# Mutations in a minibinder against an antibiotic biosynthesis monooxygenase

The target was an antibiotic biosynthesis monooxygenase from Geodermatophilaceae, or possibly one domain of it.

Target sequence: PTATPTATPTATPTATPTAAAEPVTVTAARVVRPERRGAFERWAEEILAVAAAFPGNLGATLLHPGEGSSEYHLVYRFADEASLAAWEASPQRRSALEQLRGMVDEERFVRVAGLDSFSPVRRSRARAGG

Starting binder sequence: GIDRTIFYGNSPRQLVQIILLVIRKKIEELRREPSARKRRRRIATIKHLMELARYRIGRPNEDLSDLERELERLEREFARAAQ

A model of the two together, with the target as the first chain:
Amino acid sequence: PTATPTATPTATPTATPTAAAEPVTVTAARVVRPERRGAFERWAEEILAVAAAFPGNLGATLLHPGEGSSEYHLVYRFADEASLAAWEASPQRRSALEQLRGMVDEERFVRVAGLDSFSPVRRSRARAGG
Amino acid sequence: GIDRTIFYGNSPRQLVQIILLVIRKKIEELRREPSARKRRRRIATIKHLMELARYRIGRPNEDLSDLERELERLEREFARAAQ
Repeated sequence: PTATPTATPTATPTATPTAAAEPVTVTAARVVRPERRGAFERWAEEILAVAAAFPGNLGATLLHPGEGSSEYHLVYRFADEASLAAWEASPQRRSALEQLRGMVDEERFVRVAGLDSFSPVRRSRARAGG
Repeated sequence: GIDRTIFYGNSPRQLVQIILLVIRKKIEELRREPSARKRRRRIATIKHLMELARYRIGRPNEDLSDLERELERLEREFARAAQ
């Protein structure tokens, strides 16, 4: 008989997602005016908590600079590009960024797609998403 | 201090991976930096991040050692270019 294909699924559903489920990491490096470090650190704690509660966020981190540097790094992980884009466009993020005014001299954003491996990333736009 | 990292949702292993990622990106920025003054600032930032990574890892780590050697190579290249 034509084996009625007891449609044995020949493949275990892949648990490895395609690009749509691939995590994305963004780093925001900010050089903070020395006299605004305390205010910046309080702001950073707030935006990390806001980001962490945002749909699709997988993690949020502040890397504190050492002596001789004022460069802080905020690092966000999101479940996919769509979640990151929603965060970047969100009123919550915009509201938090309004409070940042006057604290930083330089900023730079870098995006890494994929898993937590070392991979080259294209430079993020510094002002896009904020 | 060195351990003032604030984080949500990341495991200790993921935190290490995050720090190493940031080091890698700062080295890429350094490689393309033409200003000697800015290079010195970038190198200081990278060395601090390496110290933080070393602290968090707490043992020899091949990825970190590779990054440290890469920075050393860049420093030598910059010194030769200044002659």

All structures and outcomes here were computed, and no affinity was measured.

1. With valine in place of Thr5 and phenylalanine in place of Ile19, predicted binding weakened. Binder Thr5 had only grazed the target, whereas valine settled against the target's Leu63, which the phenylalanine also met, as Ile19 had. Crowding around that leucine was possible, but neither mutation was tested alone. The starting design was kept.

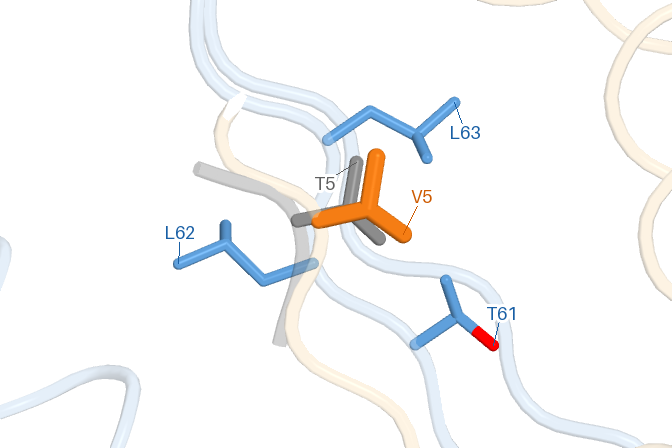
Valine in place of binder Thr5 near Thr61, Leu62 and Leu63, with the old side chain gray, the new one orange and target residues blue. Here and below, any dashes link polar atoms that lie close in one sampled model; the description keeps to bonds found in a majority of the models.

2. Introduced into the starting design, alanine in place of Val22 and tryptophan in place of His48 produced a large loss in predicted binding. The variant could not be placed reliably. Val22 had rested on the target's Leu63 and His73, and His48 had hydrogen-bonded to the target backbone at His64 and Gly66. Alanine may have left a cavity, or tryptophan may have been too bulky for that loop.

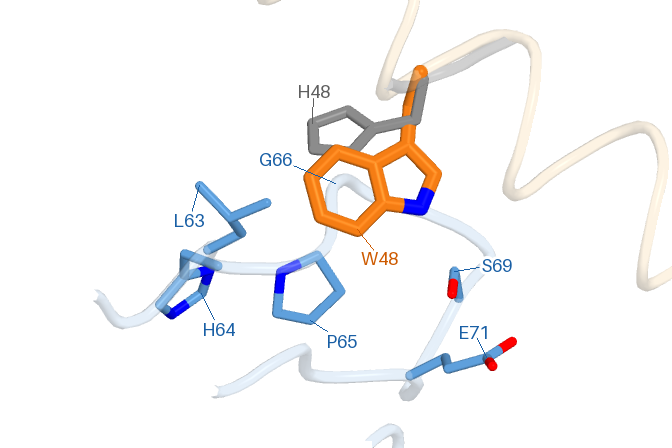
Tryptophan in place of binder His48, laid onto the earlier pose, near target His64, Pro65 and Gly66.

3. Substituting aspartate for Glu29 reduced predicted affinity. The salt bridge to the target's Arg108 survived, and an unfavorable approach to its Glu71 disappeared, but the shorter side chain no longer lay against the arginine. Glutamate's extra methylene apparently mattered.

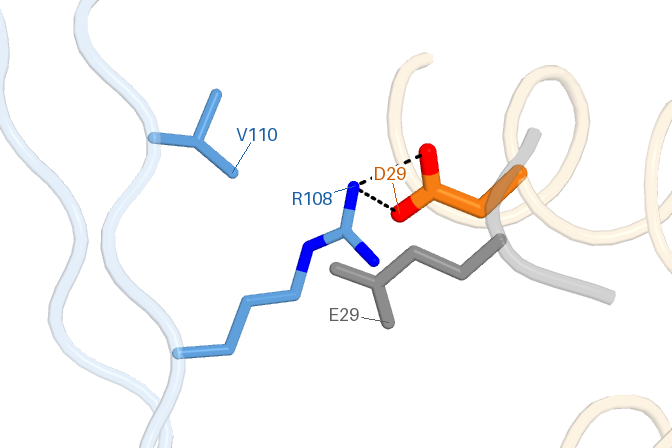
Aspartate in place of binder Glu29, with target Arg108 and Val110.

4. Glutamine in place of Lys26 was a probable impairment, as modelled. The lysine had formed a salt bridge with the target's Glu71 and both hydrogen-bonded to and leaned on its His73. Neutral glutamine only brushed them, and binder Glu29 lost its bridge to target Arg108, suggesting that the lysine supported a wider charged network.

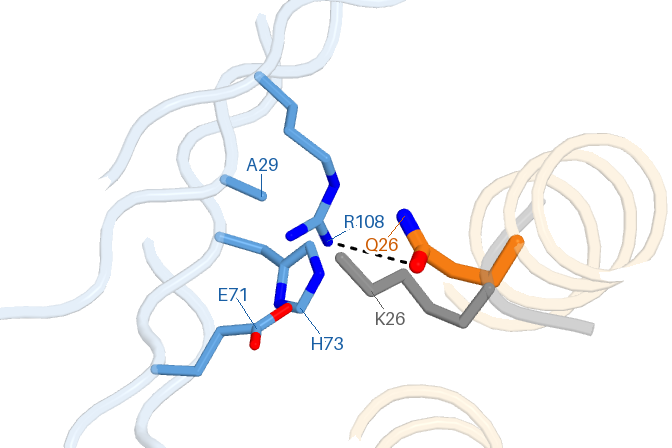
Glutamine in place of binder Lys26, with target Glu71, His73 and Arg108.

5. With glutamate in place of Arg73, predicted binding came out stronger, and this variant became the best design so far. Neither side chain, in the binder's third helix, made lasting contact with the target, so the contacts did not explain the gain.

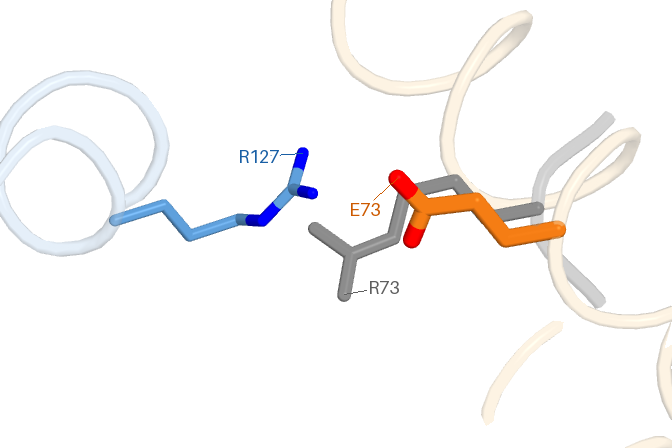
Glutamate in place of binder Arg73, with target Arg127.

6. With aspartate in place of Ile19 and threonine in place of Arg41, binding was expected to weaken sharply. No dependable complex emerged. Ile19 had covered the target's Leu63, a poor neighbor for a carboxylate, and Arg41 had formed a salt bridge with its Glu106, which threonine could not do. Either could account for the loss.

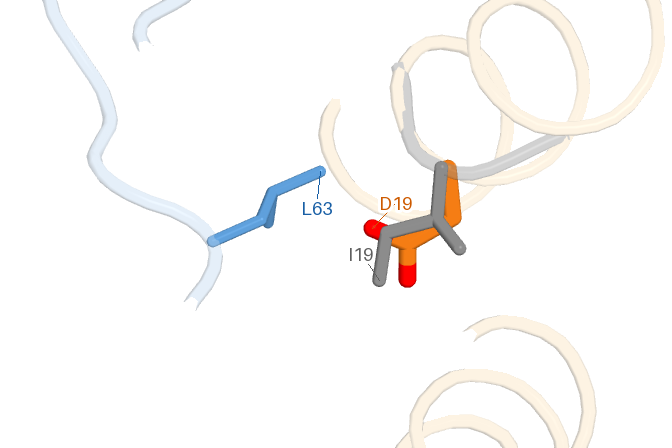
Aspartate in place of binder Ile19, laid onto the earlier pose, beside target Leu63.

7. With lysine in place of Thr5 and glutamine in place of Arg42, predicted binding fell steeply. Lysine left the threonine's light contacts for a glancing one with the target's Glu45, and neighboring binder Arg4 lost its hold on target His64. Glutamine removed a positive charge near the target's Arg108, which seemed harmless, so the disturbed binder loop was the likelier, though unproven, cause.

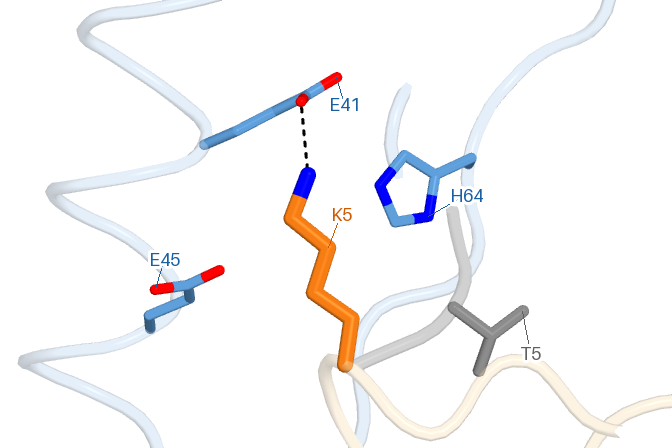
Lysine in place of binder Thr5, with the old binder laid onto the new pose, near target Glu41, Glu45 and His64.

8. Introduced into the best design so far, isoleucine in place of Phe7 and arginine in place of Asn10 produced a large predicted loss. The binder's position became uncertain. Phe7, on the binder's strand, had lain against the target's Thr61, while Asn10 had hydrogen-bonded to its Thr61 and Arg77. An arginine there might have been repelled by Arg77, although the two mutations were not separated.

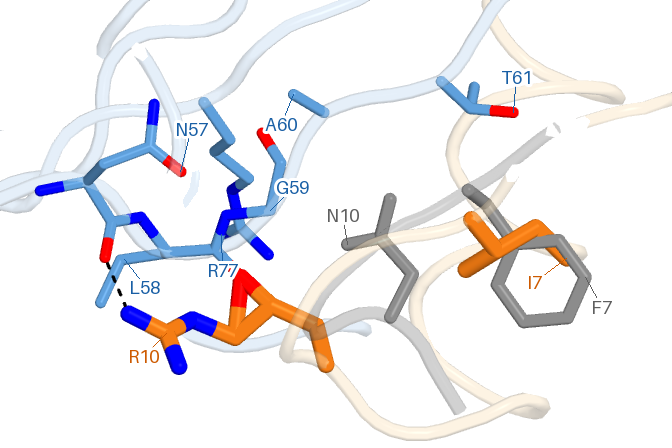
Arginine in place of binder Asn10 and isoleucine in place of Phe7, with target Gly59, Ala60, Thr61 and Arg77.

9. Substituting arginine for Glu28 reduced predicted affinity. Neither residue, in the binder's first helix, engaged the target consistently. Binder Leu21 lost contact with target Phe118, but that gave no clear explanation.

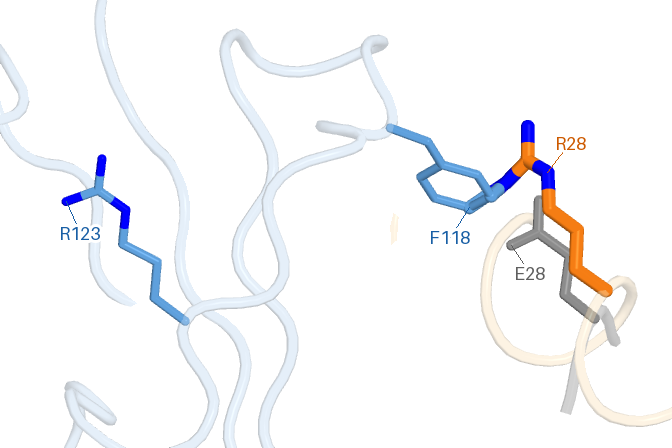
Arginine in place of binder Glu28, with target Phe118 and Arg123.

10. Leucine in place of Ile23 with isoleucine in place of Met50 was a probable improvement, as modelled, and both were carried forward. Neither position held a target contact before or after, so better packing within the binder was only a guess. Binder Leu21 again let go of target Phe118, suggesting that this contact was dispensable.

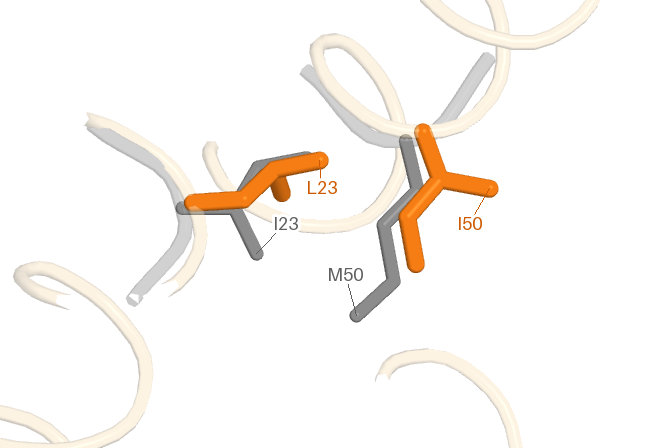
Leucine in place of binder Ile23 and isoleucine in place of Met50, with no target residue close enough to draw.

11. With lysine in place of Ile6 and isoleucine in place of Val22, predicted binding came out far weaker. Lysine kept the backbone hydrogen bond to the target's Leu62 and gained a salt bridge to its Glu45, but gave up side-chain packing with its Leu48 and Leu62. Binder Ile22 met target Thr27 instead of Leu63, and binder Ile19 also left Leu63. The new ion pair apparently could not repay the lost hydrophobic contacts.

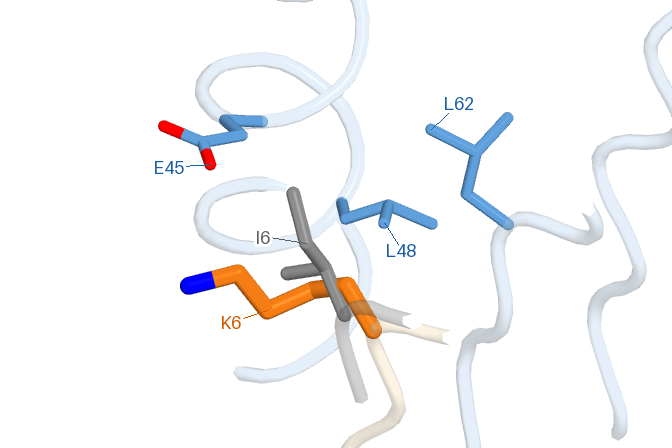
Lysine in place of binder Ile6, with target Glu45, Leu48 and Leu62.

12. With tyrosine in place of Arg4 and alanine in place of Gly9, binding was expected to weaken greatly. The model found no convincing placement. Arg4 had formed a salt bridge with the target's Glu41 and a hydrogen bond with its His64, and tyrosine lacked the charge. Gly9, skimming target Leu58 and Gly59, may also have allowed a backbone turn that alanine resisted.

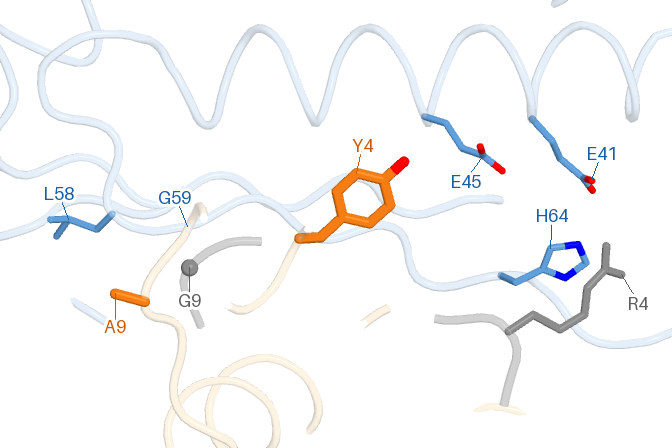
Tyrosine in place of binder Arg4 and alanine in place of Gly9, laid onto the earlier pose, with target Glu41, Leu58, Gly59 and His64.

13. With isoleucine in place of Leu74, predicted binding dropped sharply. This third-helix position stayed off the interface, yet the binder shifted and its Glu29 lost the salt bridge to target Arg108. The beta-branched side chain may have disturbed the binder's helical packing.

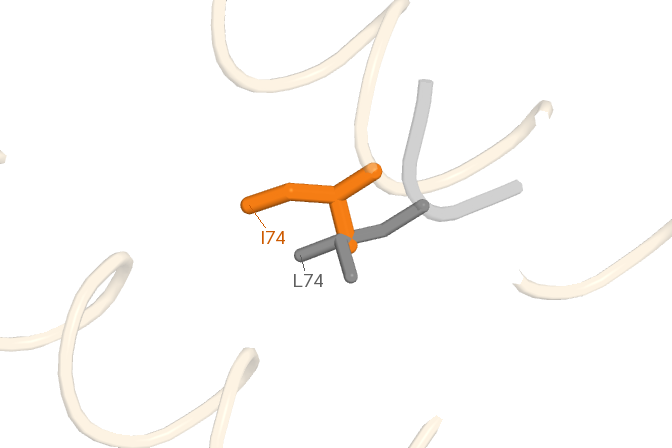
Isoleucine in place of binder Leu74, with no target residue close enough to draw.

14. Introduced together, asparagine in place of Arg4 and alanine in place of Leu21 produced a large predicted loss. Asparagine lost the bridge to the target's Glu41 and scarcely reached its His64. Leu21 had filled the space among target Thr25, Val112 and Leu115, whereas alanine only grazed Val112. The binder moved, and its Ile6 lost side-chain contact with target Glu45 and Leu62. Both shortened residues plausibly contributed.

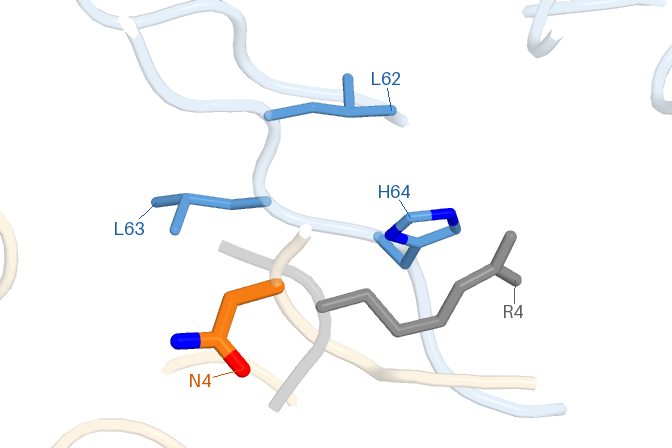
Asparagine in place of binder Arg4, with the old binder laid onto the new pose, near target Leu62, Leu63 and His64.

15. Substituting valine for Ile18 and lysine for Arg41 greatly reduced predicted affinity. Valine kept the target's Val75 but exchanged contact with its Arg77 for Thr61. Lysine, though still positive, lost the salt bridge to target Glu106, perhaps for want of arginine's reach. The bridge from binder Glu29 to target Arg108 also broke, as did the hydrogen bond from binder Thr45 to target Ser69.

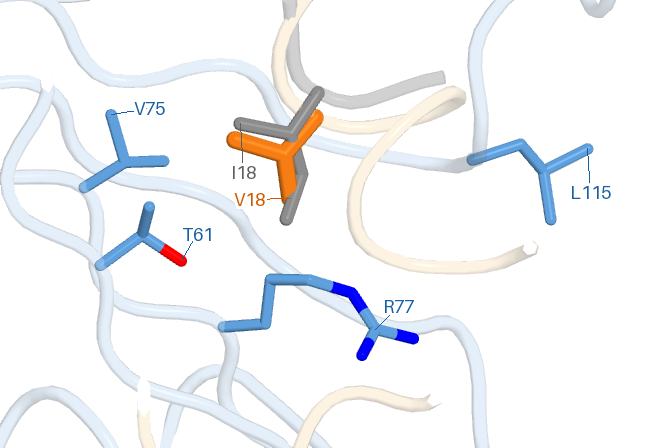
Valine in place of binder Ile18, with target Thr61, Val75, Arg77 and Leu115.

16. Aspartate in place of Phe7 with leucine in place of Lys25 was a probable improvement, as modelled, and both were carried forward. Aspartate hydrogen-bonded to the target's Thr61, where the ring had only rested. Leucine kept the lysine's contact with target Val110 and added Thr27, a surface suited to an aliphatic side chain. Binder Gln14 also gained a hydrogen bond to target Arg77. Either mutation, or both, could have been responsible.

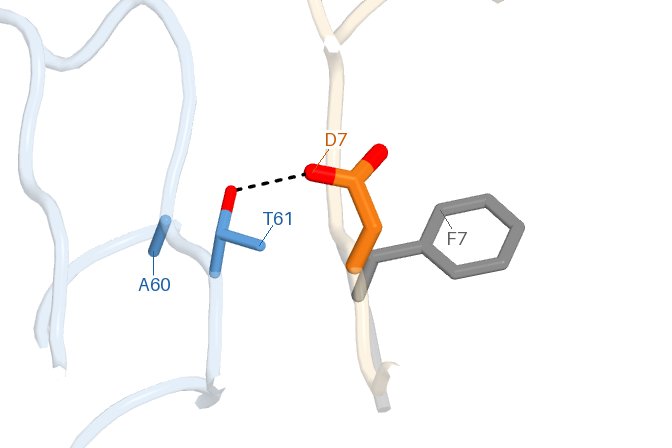
Aspartate in place of binder Phe7, with target Ala60 and Thr61.

17. With leucine in place of Arg24, predicted binding came out about equal to that of the best design so far, and arginine was retained. Both side chains lay against the target's Phe118, and leucine also reached its Arg123. Nonpolar contact, rather than charge, seemed to be what this position supplied.

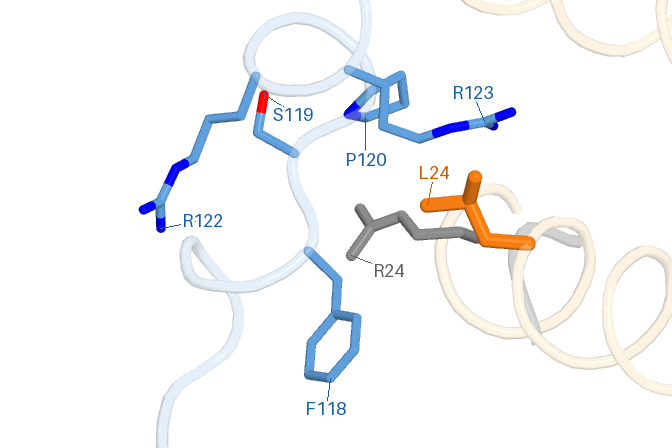
Leucine in place of binder Arg24, with target Phe118 and Arg123.

The best design overall was variant 16, which carried Asp7, Leu23, Leu25, Ile50 and Glu73. It was predicted to bind far better than the starting design, with a confidently modelled interface.

Final binder sequence: GIDRTIDYGNSPRQLVQIILLVLRLKIEELRREPSARKRRRRIATIKHLIELARYRIGRPNEDLSDLERELEELEREFARAAQ

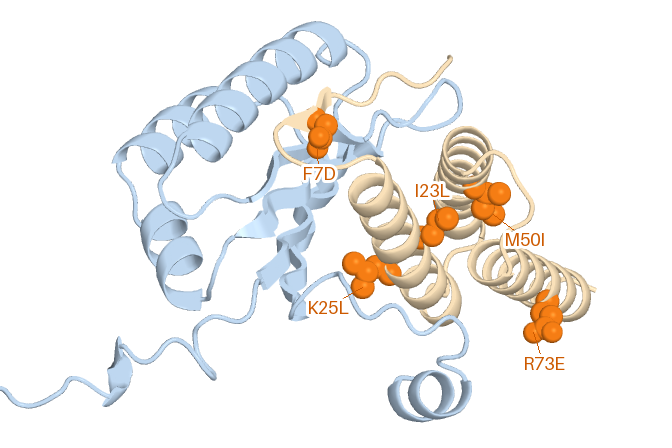
The final complex, with the target pale blue, the binder pale orange and side chains that differ from the start as orange spheres.

The predictions favored a binder strand whose Ile6 and Tyr8 paired with the target backbone at Leu62 and Ala60, their hydrophobic side chains covering target Leu48. Hydrogen-bonding residues at binder positions 7, 10 and 14 suited the target's Thr61 and Arg77. Along the first helix, aliphatic Ile18, Ile19, Leu21, Val22 and Leu25 matched the target sheet around Val75, Leu63, Val110 and Val112, while position 24 accepted arginine or leucine against target Phe118.

Around this core, the predictions favored long charged side chains: binder Arg4 for target Glu41, Lys26 for Glu71, Glu29 for Arg108 and Arg41 for Glu106. Binder His48 supplied a hydrogen bond to the target's loop backbone. Variants that shortened or neutralized those charges, or put charge at position 6 or 19, fared worse, although only the mutations at 26 and 29 were tested alone. Resizing the core aliphatic residues was also disfavored, always in paired mutations, and even a conservative change away from the interface, at Leu74, was costly.